# Side-chain replacements in a minibinder against a NIPSNAP domain-containing protein

The target is a bacterial NIPSNAP domain-containing protein.

Target sequence: MIYDHRTYTCRPGTIRKHLTLYGEHGFDVQRRHLGEPIVYGAVETGDVNSYVHIWCYDDAADRAARRAALAADPEWQVYLKRSAEAGYLVSQVNQLLAPVPFFTPKRG

Starting binder sequence: DISEPLREEMIREDGKVRIKLTDEDGNEYEVTVDEDDFNSSADDGYKVIPVKDADGNEVAKFRISPFD

The two are predicted to dock like this:
Amino acid sequence: MIYDHRTYTCRPGTIRKHLTLYGEHGFDVQRRHLGEPIVYGAVETGDVNSYVHIWCYDDAADRAARRAALAADPEWQVYLKRSAEAGYLVSQVNQLLAPVPFFTPKRG
Amino acid sequence: DISEPLREEMIREDGKVRIKLTDEDGNEYEVTVDEDDFNSSADDGYKVIPVKDADGNEVAKFRISPFD
């Protein structure tokens, strides 16, 4: 089991517009391929133009397969085009995490 | 063969996209591409990023997600 922790930063003042765009066109198709995220949240204190989500995969091969299926989905490609045209995103970065033996996150 | 990196960091600045990548062996790469080239690639939901050395030789090639 691995976690993919992702941080995204939007141009100042655009995060709500971006999350609206993603919620309308991207979230359902991404969830269909990657499963329910462990966490999805916007930063409330600090860099308020950023948001975070965490996905769970069985291993690196599962991550690669699910991400490839997502990339090939025309609904996701429509979202990517809309996101590129809107230009809200300024940066994104990921970090793979291993679970620790004393904690298992709840999955809804 | 094209691989997906374990870690990617992308920053849009001054008409460029600066990209840092980490492969499965822990090797790190940095590439800068024009934003227009990055946005215009037709890659079925991926961007293909060749990494070149100082002599222009390709030393790695990655498949990454665009800004998503």
């Amino acid at each position: 089991m691995i976690y993919d922790h992702r941080t995204y930063t939007c141009r100042p003042g655009t995060i709500r517009k971006h999350l609206t765009l993603y919620g309308e066109h991207g979230f359902d198709v991404q969830r269909r391929h990657l499963g329910e995220p462990i966490v999805y949240g916007a930063v409330e204190t600090g860099d308020v133009n950023s948001y975070v989500h965490i996905w769970c995969y069985d291993d690196a091969a599962d991550r690669a397969a699910r991400r490839a299926a997502l990339a090939a989905d025309p609904e996701w490609q429509v979202y990517l085009k809309r996101s590129a045209e809107a230009g809200y995103l300024v940066s994104q970065v990921n970090q793979l995490l291993a679970p620790v033996p004393f904690f298992t996150p709840k999955r809804g | 063969d094209i691989s997906e990196p374990l870690r990617e960091e992308m920053i849009r600045e001054d008409g460029k996209v600066r990209i840092k990548l980490t492969d499965e062996d822990g090797n790190e790469y940095e590439v800068t591409v024009d934003e227009d080239d990055f946005n215009s690639s037709a890659d079925d939901g991926y961007k293909v990023i060749p990494v070149k050395d100082a002599d222009g030789n390709e030393v790695a090639k990655f498949r990454i997600s665009p800004f998503d």

All structures and outcomes described here are computational predictions, with nothing measured experimentally.

## 1. D44→K/V59→A

Binder D44, in the helix, grazes target A71, A72 and Q77, while binder V59, in the fifth strand, has no consistent partner on the target. The design is a better predicted binder and becomes the baseline.

K44 makes a backbone hydrogen bond with target Q77, and nearby binder A42 now rests against target L80, although binder Y46 loses its packing. The helix may sit more favorably, but neither replacement can be credited alone.

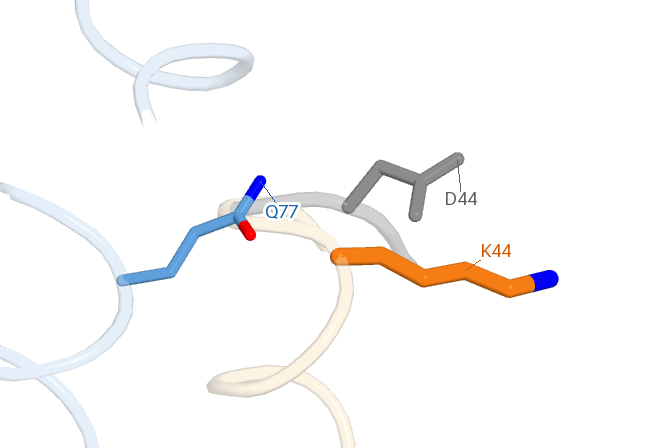
D44→K beside target Q77, with the old side chain in gray, the new one in orange and the target in blue. The close-ups each come from a single predicted structure, whose polar contacts are dashed; the text follows the consensus of the predictions, so the two can differ.

## 2. G45→M

Binder G45, just after the helix, lightly brushes target A71, Q77 and L80. Methionine here gives a much poorer predicted binder, and the baseline stands.

M45 packs against target L80, but binder E4 loses its salt bridge to target R67, and binder P5 its hydrogen bond to target R63. The added bulk may displace the binder, or the loop may need glycine's backbone freedom.

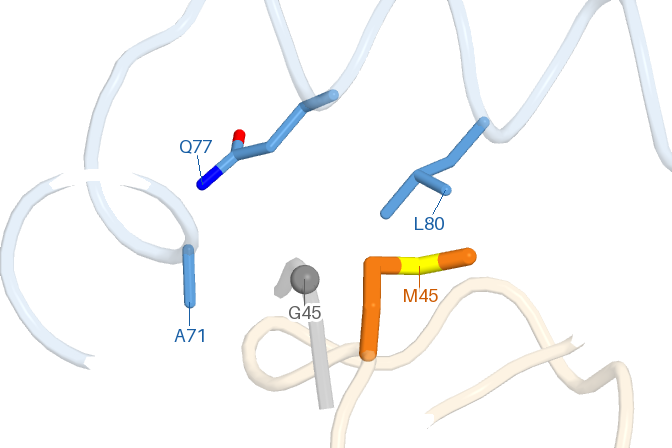
G45→M with target A71, Q77 and L80.

## 3. L6→V

In the binder's first strand, L6 packs against target L96 and makes a backbone hydrogen bond with target N94. The valine design is a better predicted binder and is carried forward.

V6 keeps both interactions, so the contacts do not explain the gain. One possibility is that valine, whose β-branched side chain favors an extended backbone, steadies the strand.

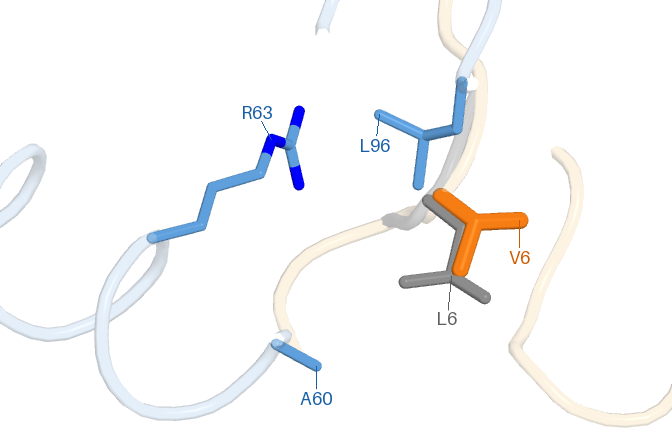
L6→V with target A60, R63 and L96.

## 4. E4→Q/M10→Q

Binder E4, in the N-terminal loop, forms salt bridges with target R63 and R67. Binder M10, in the first strand, pairs backbone to backbone with target Q92 and packs against it. Together the replacements yield a better predicted binder, which becomes the baseline.

Q4 gives up the salt bridges but lies against target A64 and hydrogen-bonds to its backbone and to target R67. Q10 preserves methionine's contacts. Meanwhile, binder D68 gains salt bridges to target R6 and R67, as binder E8 loses its bridge to R6. This rearrangement of charge pairs may help, as may a polar side chain beside target Q92; the contributions cannot be separated.

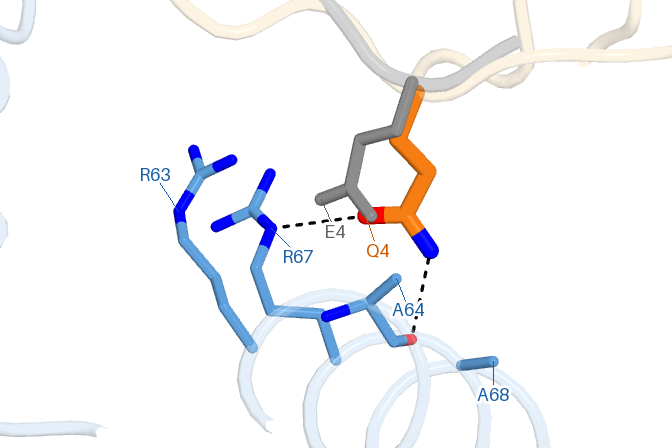
E4→Q with target R63, A64, R67 and A68.

## 5. E9→H/I49→V

Binder E9, in the first strand, rests on target V93, whereas binder I49, in the fourth, makes no lasting target contact. The result is a poorer predicted binder, and neither replacement is kept.

H9 still meets target V93, but binder Q4 and P5 lose their hydrogen bonds to the target. Loosening of the N-terminal loop may outweigh the contacts gained near the binder's C-terminus, though this design alone cannot assign the cause to either replacement.

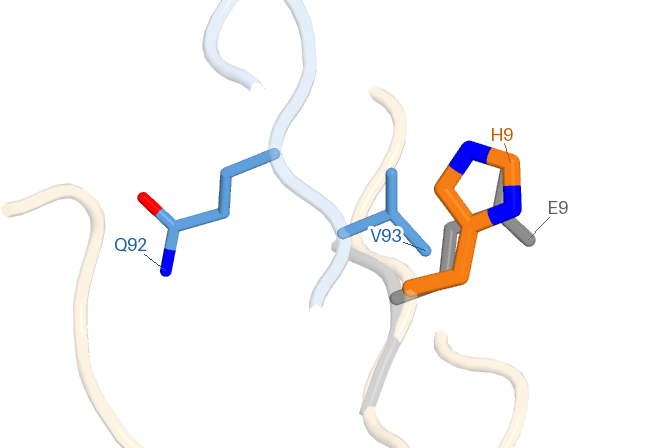
E9→H with target Q92 and V93.

## 6. K47→M/V51→A

Binder K47 and V51 both lie in the fourth strand, and neither steadily engages the target. The design is neither a better nor a poorer predicted binder, so the baseline is retained.

M47 and A51 likewise stay out of the interface, which probably explains why losing a charge and some hydrophobic bulk matters little.

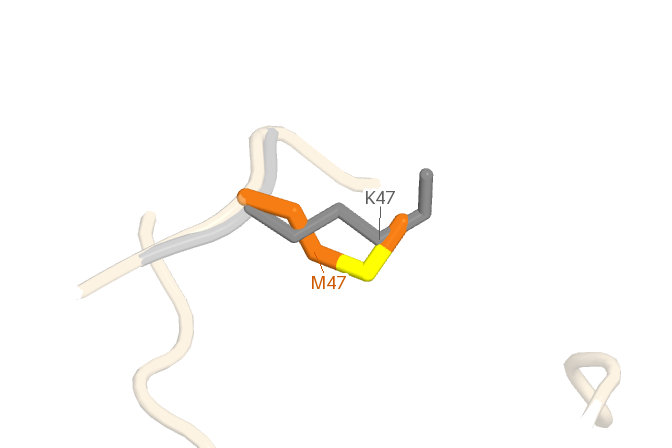
K47→M, with no target residue near enough to be drawn.

## 7. E9→H/I11→V

Along the binder's first strand, E9 packs against target V93, and I11 only skims target V90 and S91. As a predicted binder, this design is about level with the baseline and is not adopted.

H9 and V11 reproduce those contacts. Binder R7 gains a hydrogen bond to the backbone of target N94, and binder E8 a salt bridge to target R67, without evident benefit. Both replacements appear compatible with the strand pairing.

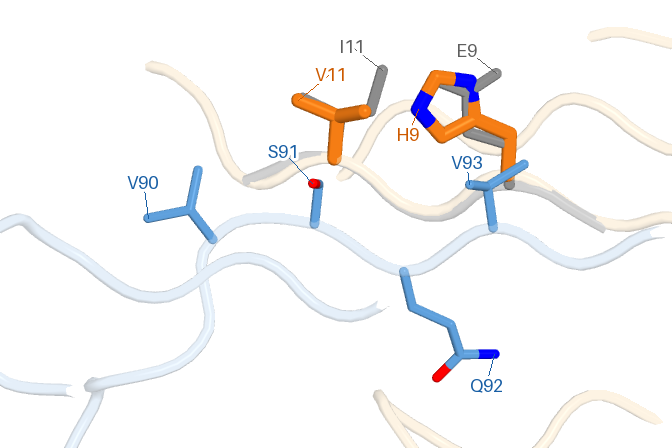
E9→H/I11→V with target V90, S91, Q92 and V93.

## 8. E9→H/T32→V

The replacement of binder E9, which lies against target V93, is here paired with one at binder T32, a third-strand residue without stable target contact. The outcome is a comparable predicted binder, leaving the baseline in place.

H9 maintains the packing, and V32 finds no partner on the target. Binder R7 gains a hydrogen bond to the backbone of target N94, while binder Q10 stops packing against target Q92, changes that may offset each other.

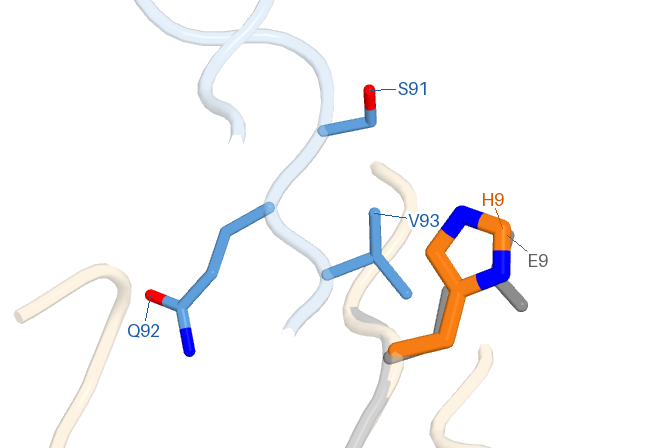
E9→H beside target S91, Q92 and V93.

## 9. E9→H

Binder E9, the neighbor of target V93, is now replaced alone. This makes an essentially equivalent predicted binder, and glutamate stays.

The contacts shift just as in design 8, suggesting that packing against target V93 does not require a negative charge. Because histidine alone is neutral in effect, the loss in design 5 probably comes from I49→V, by itself or in combination, perhaps through altered packing within the binder.

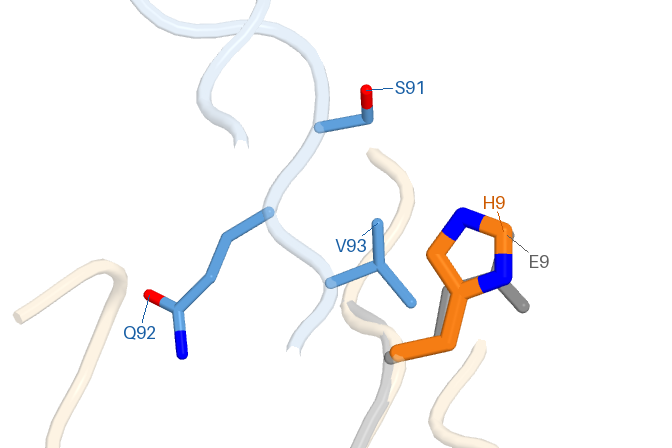
E9→H with target S91, Q92 and V93.

## 10. E9→A/A42→G

Binder E9 contacts target V93, and binder A42, in the helix, nestles against target L80 and K81. Shortening both side chains produces a much poorer predicted binder, which is set aside.

A9 pairs with the backbone of target Q92 but no longer packs against V93. G42 merely grazes target Q77, and binder D43 loses its salt bridge to target K81. Lost packing at either site could be responsible, and glycine may also destabilize the helix.

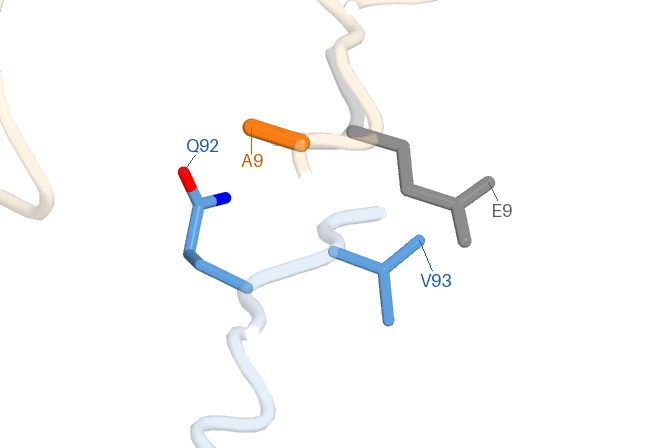
E9→A with target Q92 and V93.

## 11. E8→A/D68→P

Binder E8, in the first strand, hydrogen-bonds through its backbone to target N94. The binder's C-terminal D68 forms salt bridges with target R6 and R67, hydrogen-bonds to target Y8 and Q92, and leans on target W76. This design is a far poorer predicted binder, and the baseline holds.

A8 preserves the backbone bonds. P68 packs against target Y8 and W76 but makes none of aspartate's polar interactions. Their loss is the likelier cause, although a cost from E8→A cannot be excluded.

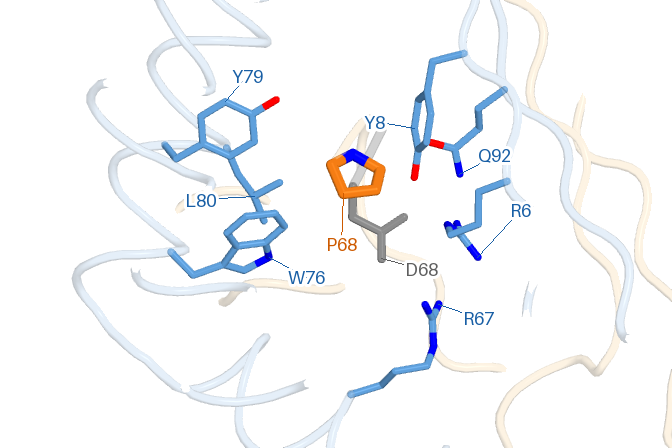
D68→P among target R6, Y8, R67, W76, Y79, L80 and Q92.

## 12. N39→L/G45→F

Binder N39, in the helix, packs against target A84, while binder G45 sits loosely by target A71, Q77 and L80. A much poorer predicted binder results, and both replacements are dropped.

L39 hardly reaches target A84. F45 presses against target Q77, while binder A42 and D43 lose their hold on target L80 and K81. As with methionine in design 2, a large residue at position 45 seems to gain one contact at the expense of others, though L39 may share the blame.

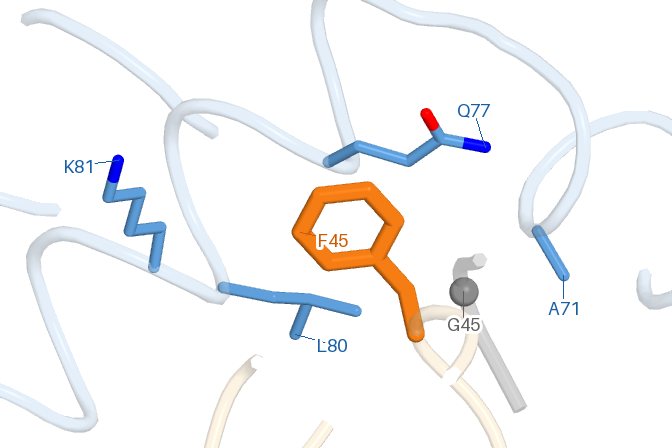
G45→F with target A71, Q77, L80 and K81.

## 13. Q10→M/A42→F

Binder Q10 pairs with and packs against target Q92, and binder A42 fits against target L80 and K81. Compared with the baseline, which remains, this is a much poorer predicted binder.

M10 keeps the contacts with target Q92, but F42 has no steady partner, and binder Q4 and P5 lose their hydrogen bonds to the target. The ring is plausibly too large for alanine's place. Since methionine also undoes part of design 4, phenylalanine need not account for the whole loss.

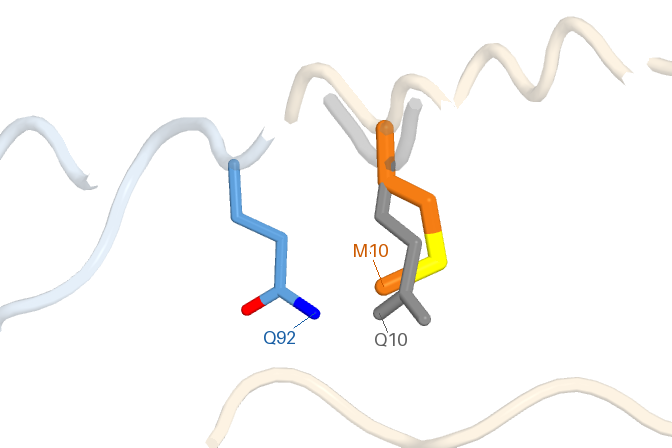
Q10→M beside target Q92.

## 14. S3→V/R63→L

Binder S3, in the N-terminal loop, has no regular target contact, and the binder's own R63, in the fifth strand, lies against target A68. The pair makes a far poorer predicted binder and is not retained.

Neither V3 nor L63 holds a contact with the target. Binder A42 and D43 also part from target K81, and binder P66 from target L80. The long arginine may help position the helix and C-terminal loop, but it is not replaced in isolation.

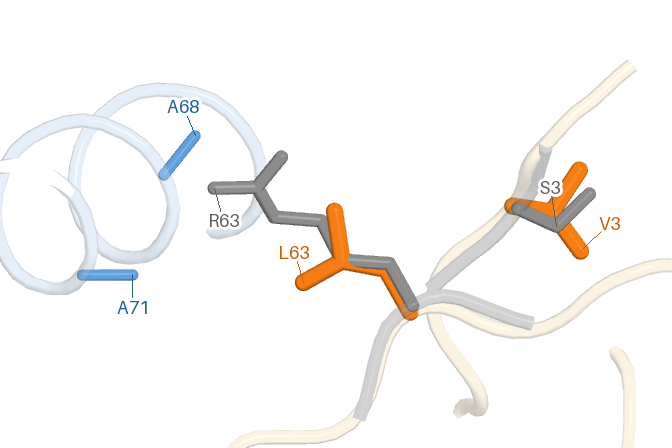
S3→V/R63→L on the binder, with target A68 and A71.

## 15. Q10→K/D68→R

Binder Q10 lies along target Q92, while binder D68 bridges target R6 and R67 and contacts target Y8, W76 and Q92. With two basic replacements, the design is a much poorer predicted binder, and the baseline is unchanged.

K10 keeps its contacts and adds a hydrogen bond to target Q92. R68 still packs and hydrogen-bonds at its site, but puts positive charge beside target R6 and R67. Repulsion in place of two salt bridges is the most plausible explanation, though lysine may contribute.

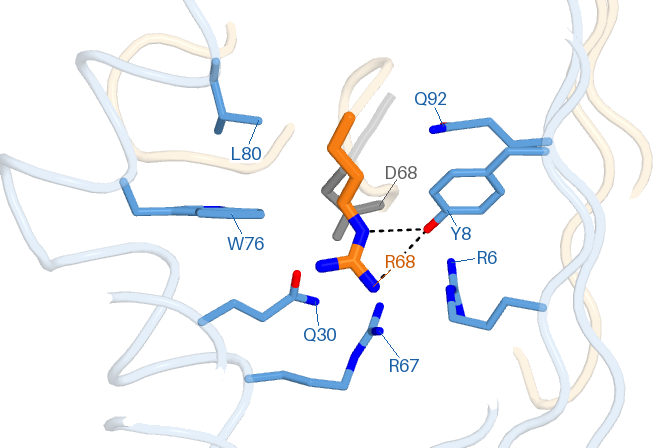
D68→R among target R6, Y8, Q30, R67, W76, L80 and Q92.

## 16. P5→W/D68→Y

Binder P5, in the N-terminal loop, makes a backbone hydrogen bond with target R63, and binder D68 pairs its charge with target R6 and R67. The aromatic design proves a much poorer predicted binder and is discarded.

W5 packs against target R63, R67 and N94, but neighboring binder Q4 loses its contacts. Y68 packs against target Y8, W76 and L80 and hydrogen-bonds to target R6 and R67. The extra packing apparently cannot repay the lost salt bridges, the disturbed loop, or both.

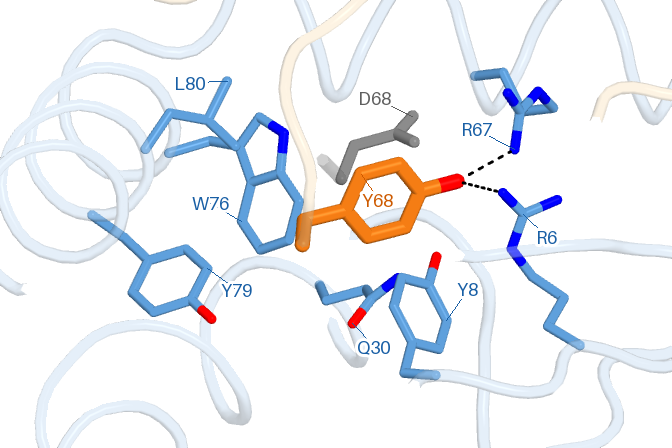
D68→Y among target R6, Y8, Q30, R67, W76, Y79 and L80.

## The final design and what the predictions favor

The best overall is design 4, which carries E4→Q/L6→V/M10→Q/D44→K/V59→A. It is a much better predicted binder than the starting design, and its interface is modelled with confidence.

Final binder sequence: DISQPVREEQIREDGKVRIKLTDEDGNEYEVTVDEDDFNSSADKGYKVIPVKDADGNEAAKFRISPFD

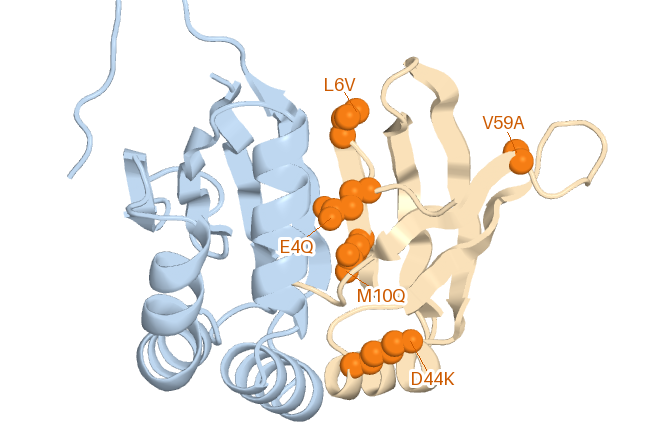
The final complex, with the target in pale blue, the binder in pale orange and side chains that differ from the start as orange spheres.

The predictions favor a binder strand whose positions 8, 10 and 12 pair with the backbone of target N94, Q92 and V90. Valine is preferred to leucine at binder position 6, against target L96, while position 9 accepts glutamate or histidine over target V93. Glutamines at binder positions 4 and 10 are favored as a pair, as are K44 and A59.

At the binder's C-terminus, the models favor an acidic residue at position 68, facing target R6 and R67, with nonpolar P66 and F67 against target L80 and L89. In and beside the binder's helix, they favor small residues, alanine at 42 and glycine at 45, with acidic D43 paired to target K81.

The clearest thing to avoid is bulk at binder position 45. On the less direct evidence of paired replacements, the predictions also disfavor removing or reversing the charge of binder D68, shrinking or enlarging A42, shortening I49, and exchanging binder R63 for leucine.